# Substitutions in a minibinder against a DUF2891 family protein

The target is a DUF2891 family protein from Nostocales.

Target sequence: MQLEAIEIDVAIAAKFVQLVLNCINQEYPHNNIFWFASDEDIKPPRELTPAFYGCLDWHSTVHGHWLLARLARYFPDAEFQPTARQALTQTLTPEKIQGEINHFNRCPFFECPYGFSWLLQLATELREWNDSQGVVIGWEPLWFIL

Starting binder sequence: SDMELYNAYMHEASGEAFHRYIRLRSRNTSSLDTLRFLRREVREEIAGNRALIAALPDSSLVKKASRAVLAGAREVLREVEAAIRRNQ

Here is the predicted structure of the unmutated complex.
Amino acid sequence: MQLEAIEIDVAIAAKFVQLVLNCINQEYPHNNIFWFASDEDIKPPRELTPAFYGCLDWHSTVHGHWLLARLARYFPDAEFQPTARQALTQTLTPEKIQGEINHFNRCPFFECPYGFSWLLQLATELREWNDSQGVVIGWEPLWFIL
Amino acid sequence: SDMELYNAYMHEASGEAFHRYIRLRSRNTSSLDTLRFLRREVREEIAGNRALIAALPDSSLVKKASRAVLAGAREVLREVEAAIRRNQ
Repeated sequence: MQLEAIEIDVAIAAKFVQLVLNCINQEYPHNNIFWFASDEDIKPPRELTPAFYGCLDWHSTVHGHWLLARLARYFPDAEFQPTARQALTQTLTPEKIQGEINHFNRCPFFECPYGFSWLLQLATELREWNDSQGVVIGWEPLWFIL
Repeated sequence: SDMELYNAYMHEASGEAFHRYIRLRSRNTSSLDTLRFLRREVREEIAGNRALIAALPDSSLVKKASRAVLAGAREVLREVEAAIRRNQ
């Protein structure tokens, strides 16, 4: 289960999972452009984008969650599989997803188009995984933002 | 290093995700403004990957990933250009 140029095995996948787990909840340092119309808009990253606030910037946090889903799906017997599922479940709550929707409604060009492509990729990965394995359906509403 | 391998893997994966998105958008719109926006974005991706390929040594995993991204981007560009022609 390899990309065309870069190949990984389960040992490398475990290392990738750990790299992601180390950063997805690490709010600082943070490097995103946020549009503020007034002082009332000035909030920490985790309040602006409550699902995807780590890993230095928003799209890297989305990348990381996609990778957790991909690796848990393609290495179902790996020791990291339940930890990856737990991280996804803790991030992709209805409340945090609603917070992301609220942010996109306020800032509709936020992370466009590269962030949107990753958001679509994450949603697609979760849908495909859910269809094949009966995983929680609550993650699917995210792609309706697009 | 583990981080270098991660960055190369994610670079290739991000290209795949972006190309999927561009294909989806271009197949589901007849708006010339939208299609021209998508073409510009793919052209920028091509230029960026050409610059990375030119700047990096042959041993670089990111250079290898960039070549794969570039190949996919050229294919997607042809698809977007065809969509533009169909809607002119």

All structures and binding changes described here are computational predictions, not laboratory measurements.

## E12Y

E12Y, in the binder's first helix, leaves predicted affinity about level with the starting design, which is the incumbent until a variant improves on it. The original glutamate lies against target L3, E4 and A5 and hydrogen-bonds to the backbone of E4, A5 and I6. Tyrosine keeps only the E4 contact. Those hydrogen bonds may be worth little, or gains elsewhere, including a bond from binder S14 to target W118, may offset their loss.

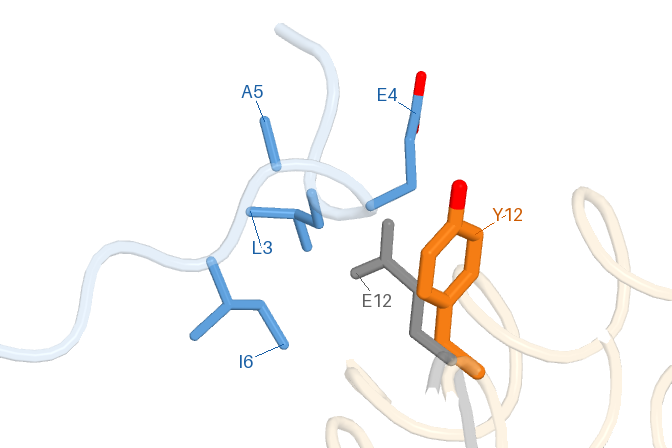
E12Y beside target L3, E4, A5 and I6, with the old side chain in gray, the new one in orange and the target residues in blue. These views use one predicted model apiece and draw its polar contacts as dashes; a bond that most other predictions lack is treated as absent in the text.

## E45Q

The predicted effect of E45Q is neutral. This substitution removes a negative charge from the second helix while preserving the side chain's shape. Neither residue makes a lasting contact with the target, which probably explains the indifference.

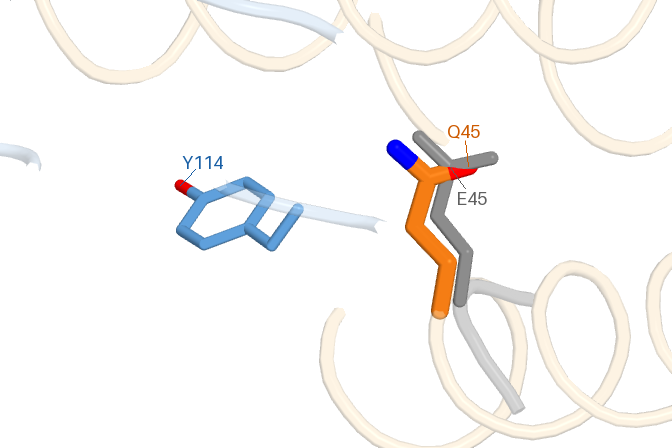
E45Q, shown with target Y114.

## M3W+E16V

Together, M3W and E16V make little difference to predicted binding. Tryptophan rests against target L19 just as methionine does, so its larger ring finds no new partner. Farther along the first helix, binder E16 only grazes target L3 and R70, and the shorter valine has no consistent contact.

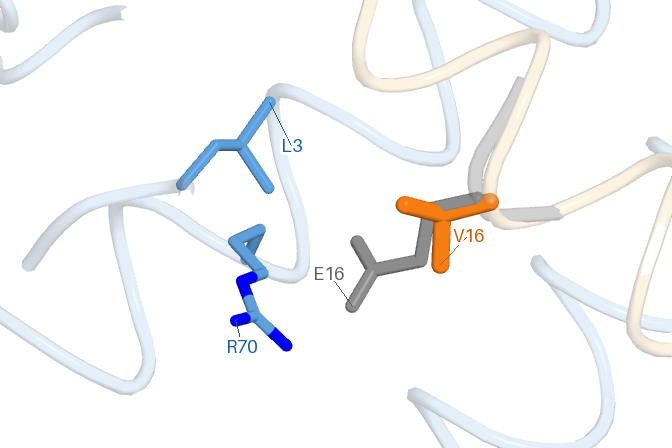
E16V near target L3 and R70.

## E12H

With E12H, predicted affinity holds steady. Histidine touches target L3 but gives up the glutamate's backbone hydrogen bonds, while binder S14 again gains a bond to target W118. As with tyrosine, a ring here is tolerated without apparent benefit.

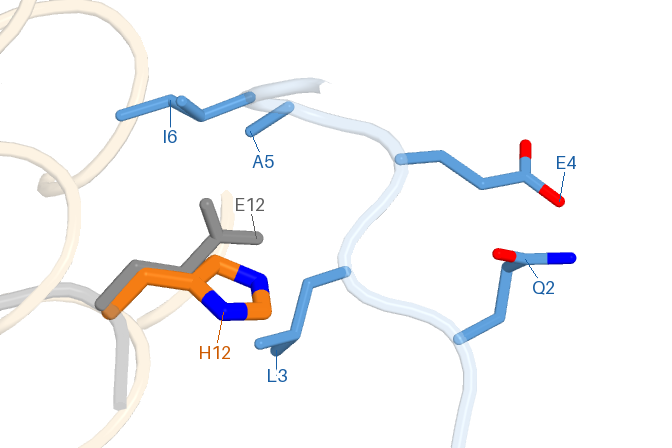
E12H alongside target Q2, L3, E4, A5 and I6.

## Y9F

Y9F is predicted to leave binding essentially unchanged. Binder Y9, on the first helix, sits among target L3, I6, I8, F16, W66 and L67. Phenylalanine keeps all these hydrophobic neighbors and adds target M1. Since it differs only by lacking the hydroxyl, the ring appears to be the useful part.

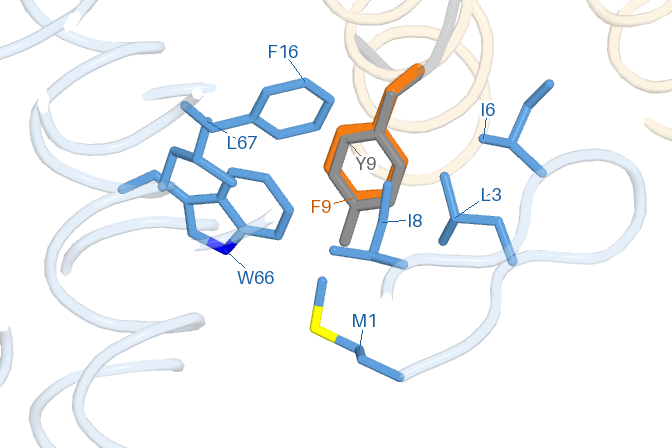
Y9F among target M1, L3, I6, I8, F16, W66 and L67.

## M10E+A13Y

Predicted affinity falls sharply with M10E+A13Y. In the incumbent, binder M10 nestles against target H63, W66, L67 and W118, whereas glutamate retains only H63. One helical turn away, binder A13 touches target W66. Tyrosine extends that contact to target L3, W118 and Q121 and hydrogen-bonds to R70 and Q121.

A longer contact list is therefore no guarantee of improvement. A carboxylate is costly to strip of water in largely hydrophobic surroundings, and tyrosine may crowd a site that suits alanine. Either could be responsible, since neither substitution is tested alone.

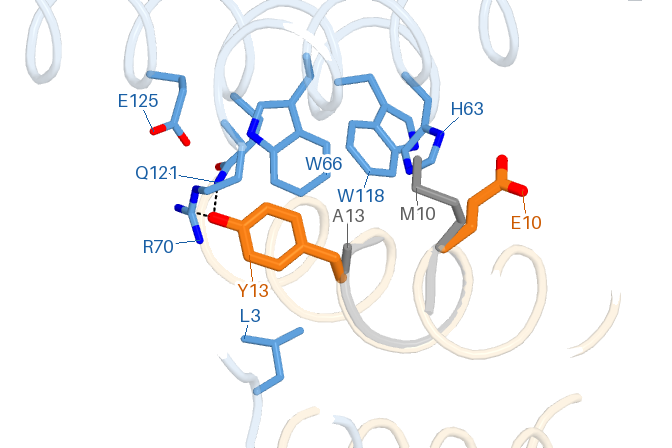
M10E and A13Y with target residues including H63, W66, R70, W118 and Q121.

## L61Y

L61Y, in the third helix, has no appreciable predicted effect. Both leucine and tyrosine lean on target I6, so the added bulk reaches nothing new. Binder L24 also loses touch with target L120, with no evident penalty.

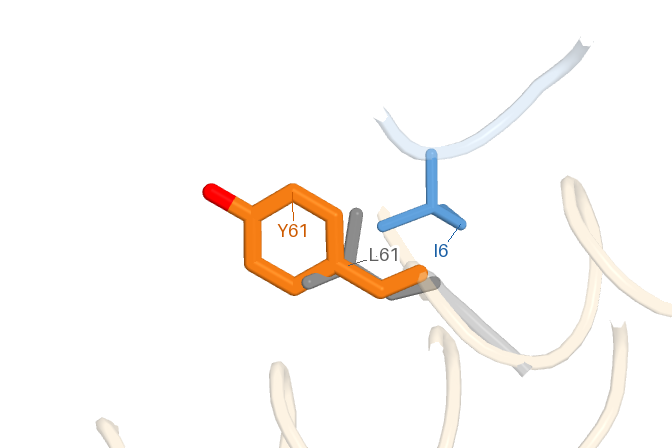
L61Y next to target I6.

## K64P

Predicted binding stays about the same with K64P. The lysine, on the third helix, contacts target A5 and hydrogen-bonds to its backbone, while proline merely brushes it. Proline also tends to disrupt helices, so its acceptance suggests that the modelled interface depends little on this spot.

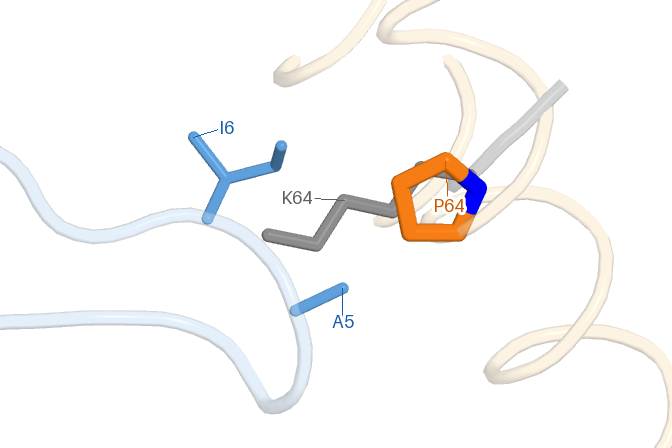
K64P near target A5 and I6.

## Y6N+E12L

The pair Y6N+E12L is predicted to diminish binding. Binder Y6, on the first helix, covers target F16, L19 and L67, and the smaller, polar asparagine no longer reaches L67. At binder position 12, leucine trades the glutamate's backbone hydrogen bonds for packing against target Q2, L3 and I6. Poorer coverage of the hydrophobic patch is a plausible cause, although this variant cannot separate the substitutions.

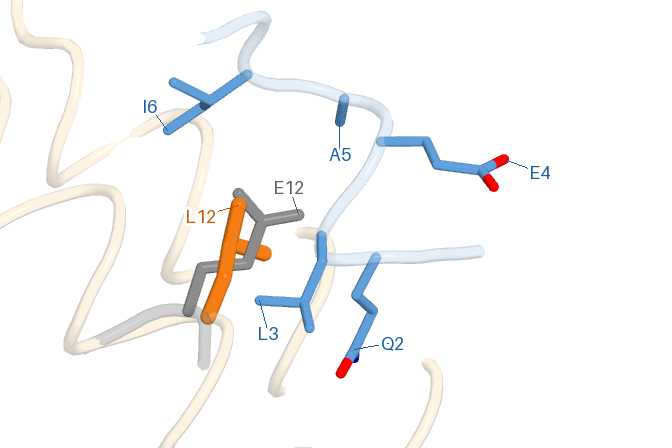
E12L with target Q2, L3, E4, A5 and I6.

## A65Q

A65Q neither raises nor lowers predicted affinity noticeably. Alanine and glutamine both meet target I6 from the third helix, and the new amide finds no hydrogen-bond partner on the target. Small shifts elsewhere, such as binder M10 parting from target L67, have no clear net consequence.

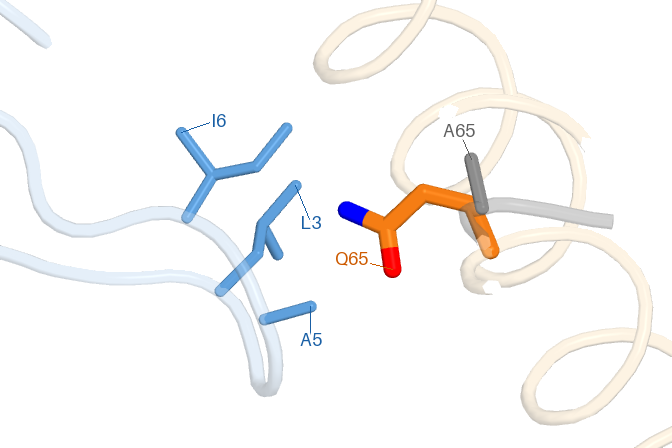
A65Q beside target L3, A5 and I6.

## Y9E

For Y9E, the predicted effect is negative. Of the hydrophobic cluster around the tyrosine, glutamate contacts only target F16, and binder E12 also loses its hydrogen bonds to the backbone of target E4 and A5. Read alongside Y9F, this suggests that position 9 can spare its hydroxyl but needs a broad nonpolar surface, which a charged side chain like glutamate cannot supply.

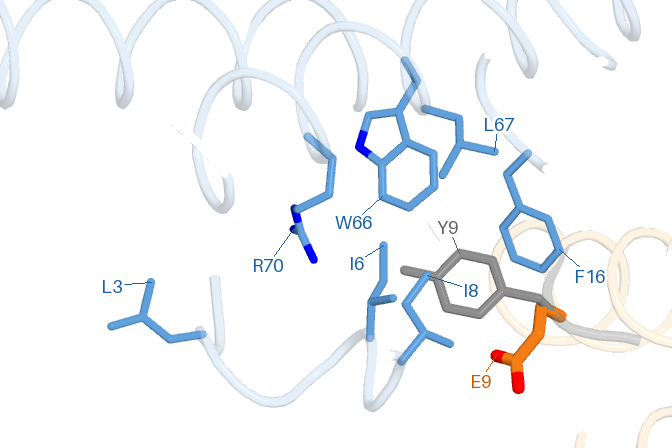
Y9E among target L3, I6, I8, F16, W66, L67 and R70.

## A17D

Predicted affinity falls with A17D. The alanine, on the first helix, fits against target W118 and Q121. Aspartate contacts target W66 and Q121 instead, and binder M10 and L24 lose their respective contacts with target W118 and L120. A larger, charged group probably sits poorly where the helices approach closely, disturbing the packing on either side.

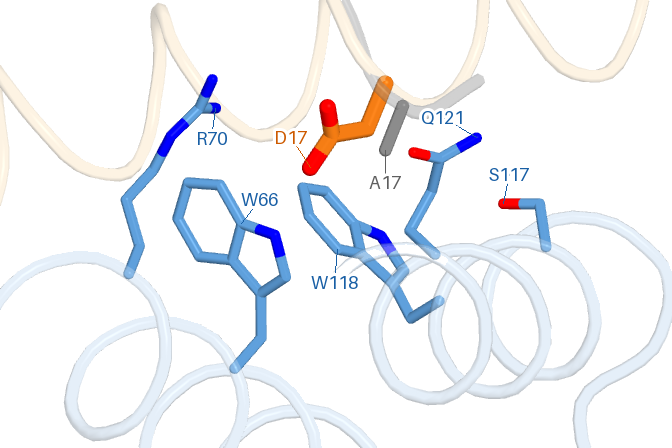
A17D with target W66, R70, S117, W118 and Q121.

## Y6F+E12R

Y6F+E12R comes out neutral in the prediction, so the starting design remains the incumbent. Phenylalanine preserves the tyrosine's contacts with target F16, L19 and L67, consistent with the ring doing the work at binder position 6. Arginine at position 12 has no settled contact, another hint that the glutamate it replaces contributes little overall.

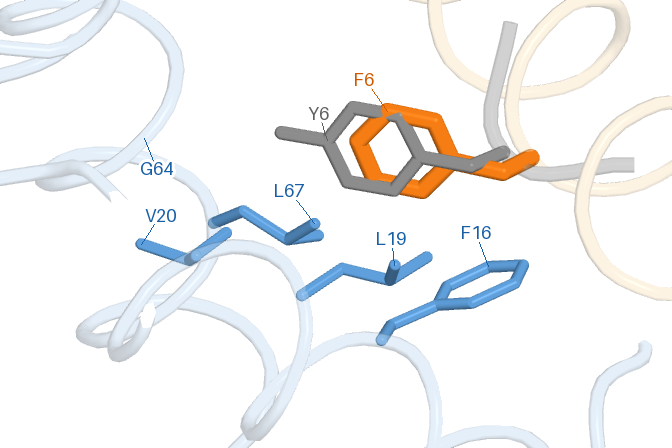
Y6F beside target F16, L19, V20, G64 and L67.

## S14Q+E16Q

S14Q+E16Q is predicted to boost binding greatly, and this variant becomes the incumbent. Binder S14 touches target W118, while the longer glutamine lies against both Y114 and W118 and hydrogen-bonds to each. At binder position 16, faint contacts with target L3 and R70 give way to similarly faint ones with M1, Q2, L3, E4 and Q121.

The contacts point toward position 14, where an amide can reach the polar groups of aromatic side chains. However, removing a negative charge near target E4 may also help, so the credit belongs to the pair.

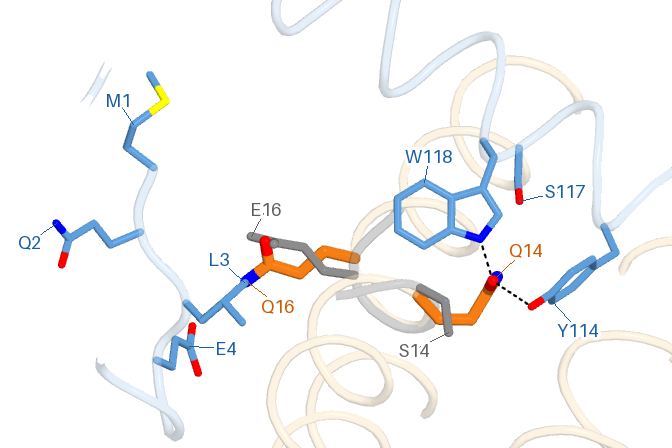
S14Q and E16Q with target M1, Q2, L3, E4, Y114, S117 and W118.

## R67K

Adding R67K to the new incumbent leaves predicted affinity much where it is. The exchange keeps a positive charge on the third helix, and neither side chain engages the target consistently. It is not carried forward.

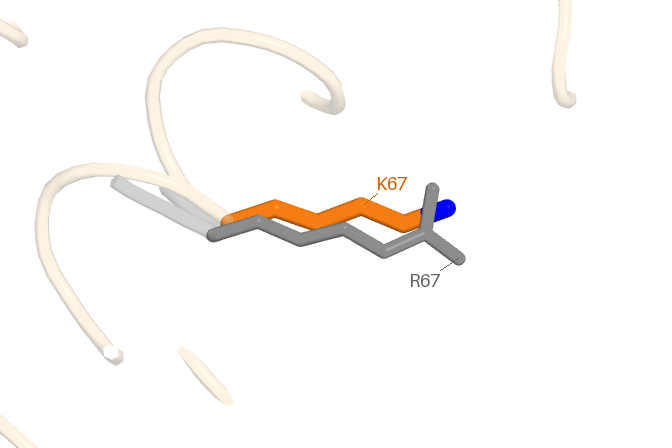
R67K, with no target residue close enough to be drawn.

## Y21F

Y21F has a negligible predicted effect, and the tyrosine stays. Both rings, late in the first helix, rest on target P113, F116 and S117, with phenylalanine also reaching L120. As at binder position 9, the hydroxyl seems dispensable.

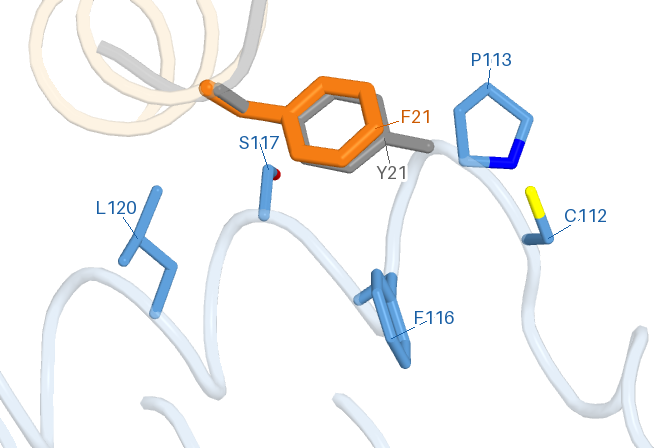
Y21F near target C112, P113, F116, S117 and L120.

## E12L

Predicted affinity rises with E12L, which joins the incumbent. The glutamate hydrogen-bonds to the target backbone but also sits close to the like charge of target E4. Leucine removes that repulsion and settles against the nonpolar target M1, L3 and I6. Nearby, binder Y9 gains a hydrogen bond to target R70 and loses contact with target F16, which binder L5 now touches.

Tyrosine, histidine and arginine also remove the negative charge, without benefit in the starting background, so leucine's hydrophobic fit may be what matters. The result also casts suspicion on Y6N in the earlier Y6N+E12L pair, though the background has since changed.

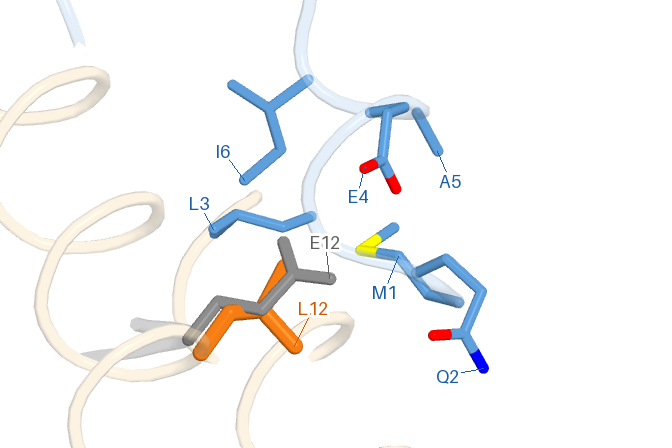
E12L alongside target M1, Q2, L3, E4, A5 and I6.

## F37W

The predicted effect of F37W is positive, and the substitution is kept. From the second helix, phenylalanine touches target P113, while tryptophan spans both C112 and P113. Aromatic faces pair well with proline rings, and the larger indole plausibly covers more of this surface. Binder Q16 and K64 also gain hydrogen bonds to the backbone of target M1 and A5, respectively, so the benefit may not be entirely local.

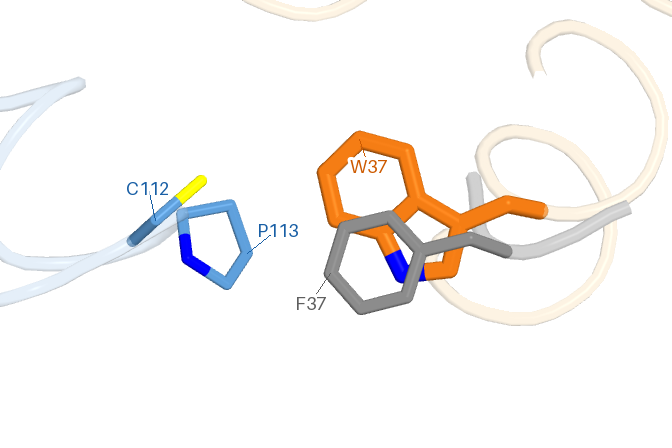
F37W beside target C112 and P113.

## E12L+S14Q+E16Q+F37W

The best design overall carries E12L+S14Q+E16Q+F37W. Its predicted binding is far better than that of the starting design, and its interface is modelled with confidence.

Final binder sequence: SDMELYNAYMHLAQGQAFHRYIRLRSRNTSSLDTLRWLRREVREEIAGNRALIAALPDSSLVKKASRAVLAGAREVLREVEAAIRRNQ

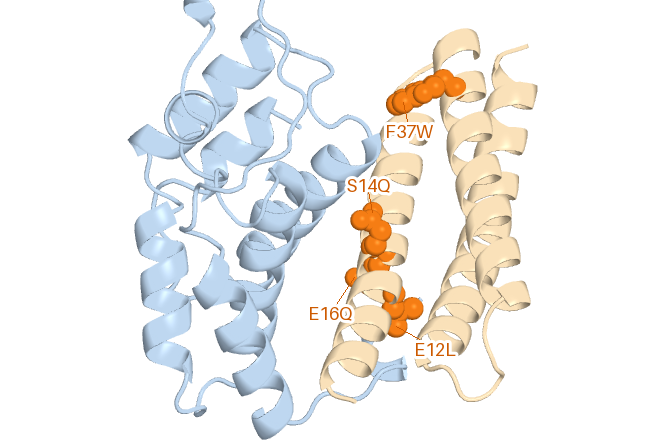
The whole final complex, with the target in pale blue, the binder in pale orange and the side chains that differ from the start as orange spheres.

## What this target wants from a binder

The predictions favor a first helix with a hydrophobic face. Aromatic rings at binder positions 6 and 9, either tyrosine or phenylalanine, join methionine at 10 to cover the target surface around F16, L19, W66 and L67. Alanines at binder positions 13 and 17 fit closely against target W118, and leucine at 12 suits target M1, L3 and I6.

Glutamines at binder positions 14 and 16 are favored as a pair. In the final model, binder Q16 hydrogen-bonds to target M1 and Q121, while binder Q14 retains only its packing against W118, so no single hydrogen bond should be treated as essential. Around target P113, the models favor aromatic cover, with tyrosine or phenylalanine at binder position 21 and tryptophan at 37.

The predictions argue against acidic residues at binder positions 9 and 17, against the combination M10E+A13Y, and probably against a small polar residue at 6. The substitutions tried at binder positions 3, 45, 61, 64, 65 and 67 offer no predicted advantage.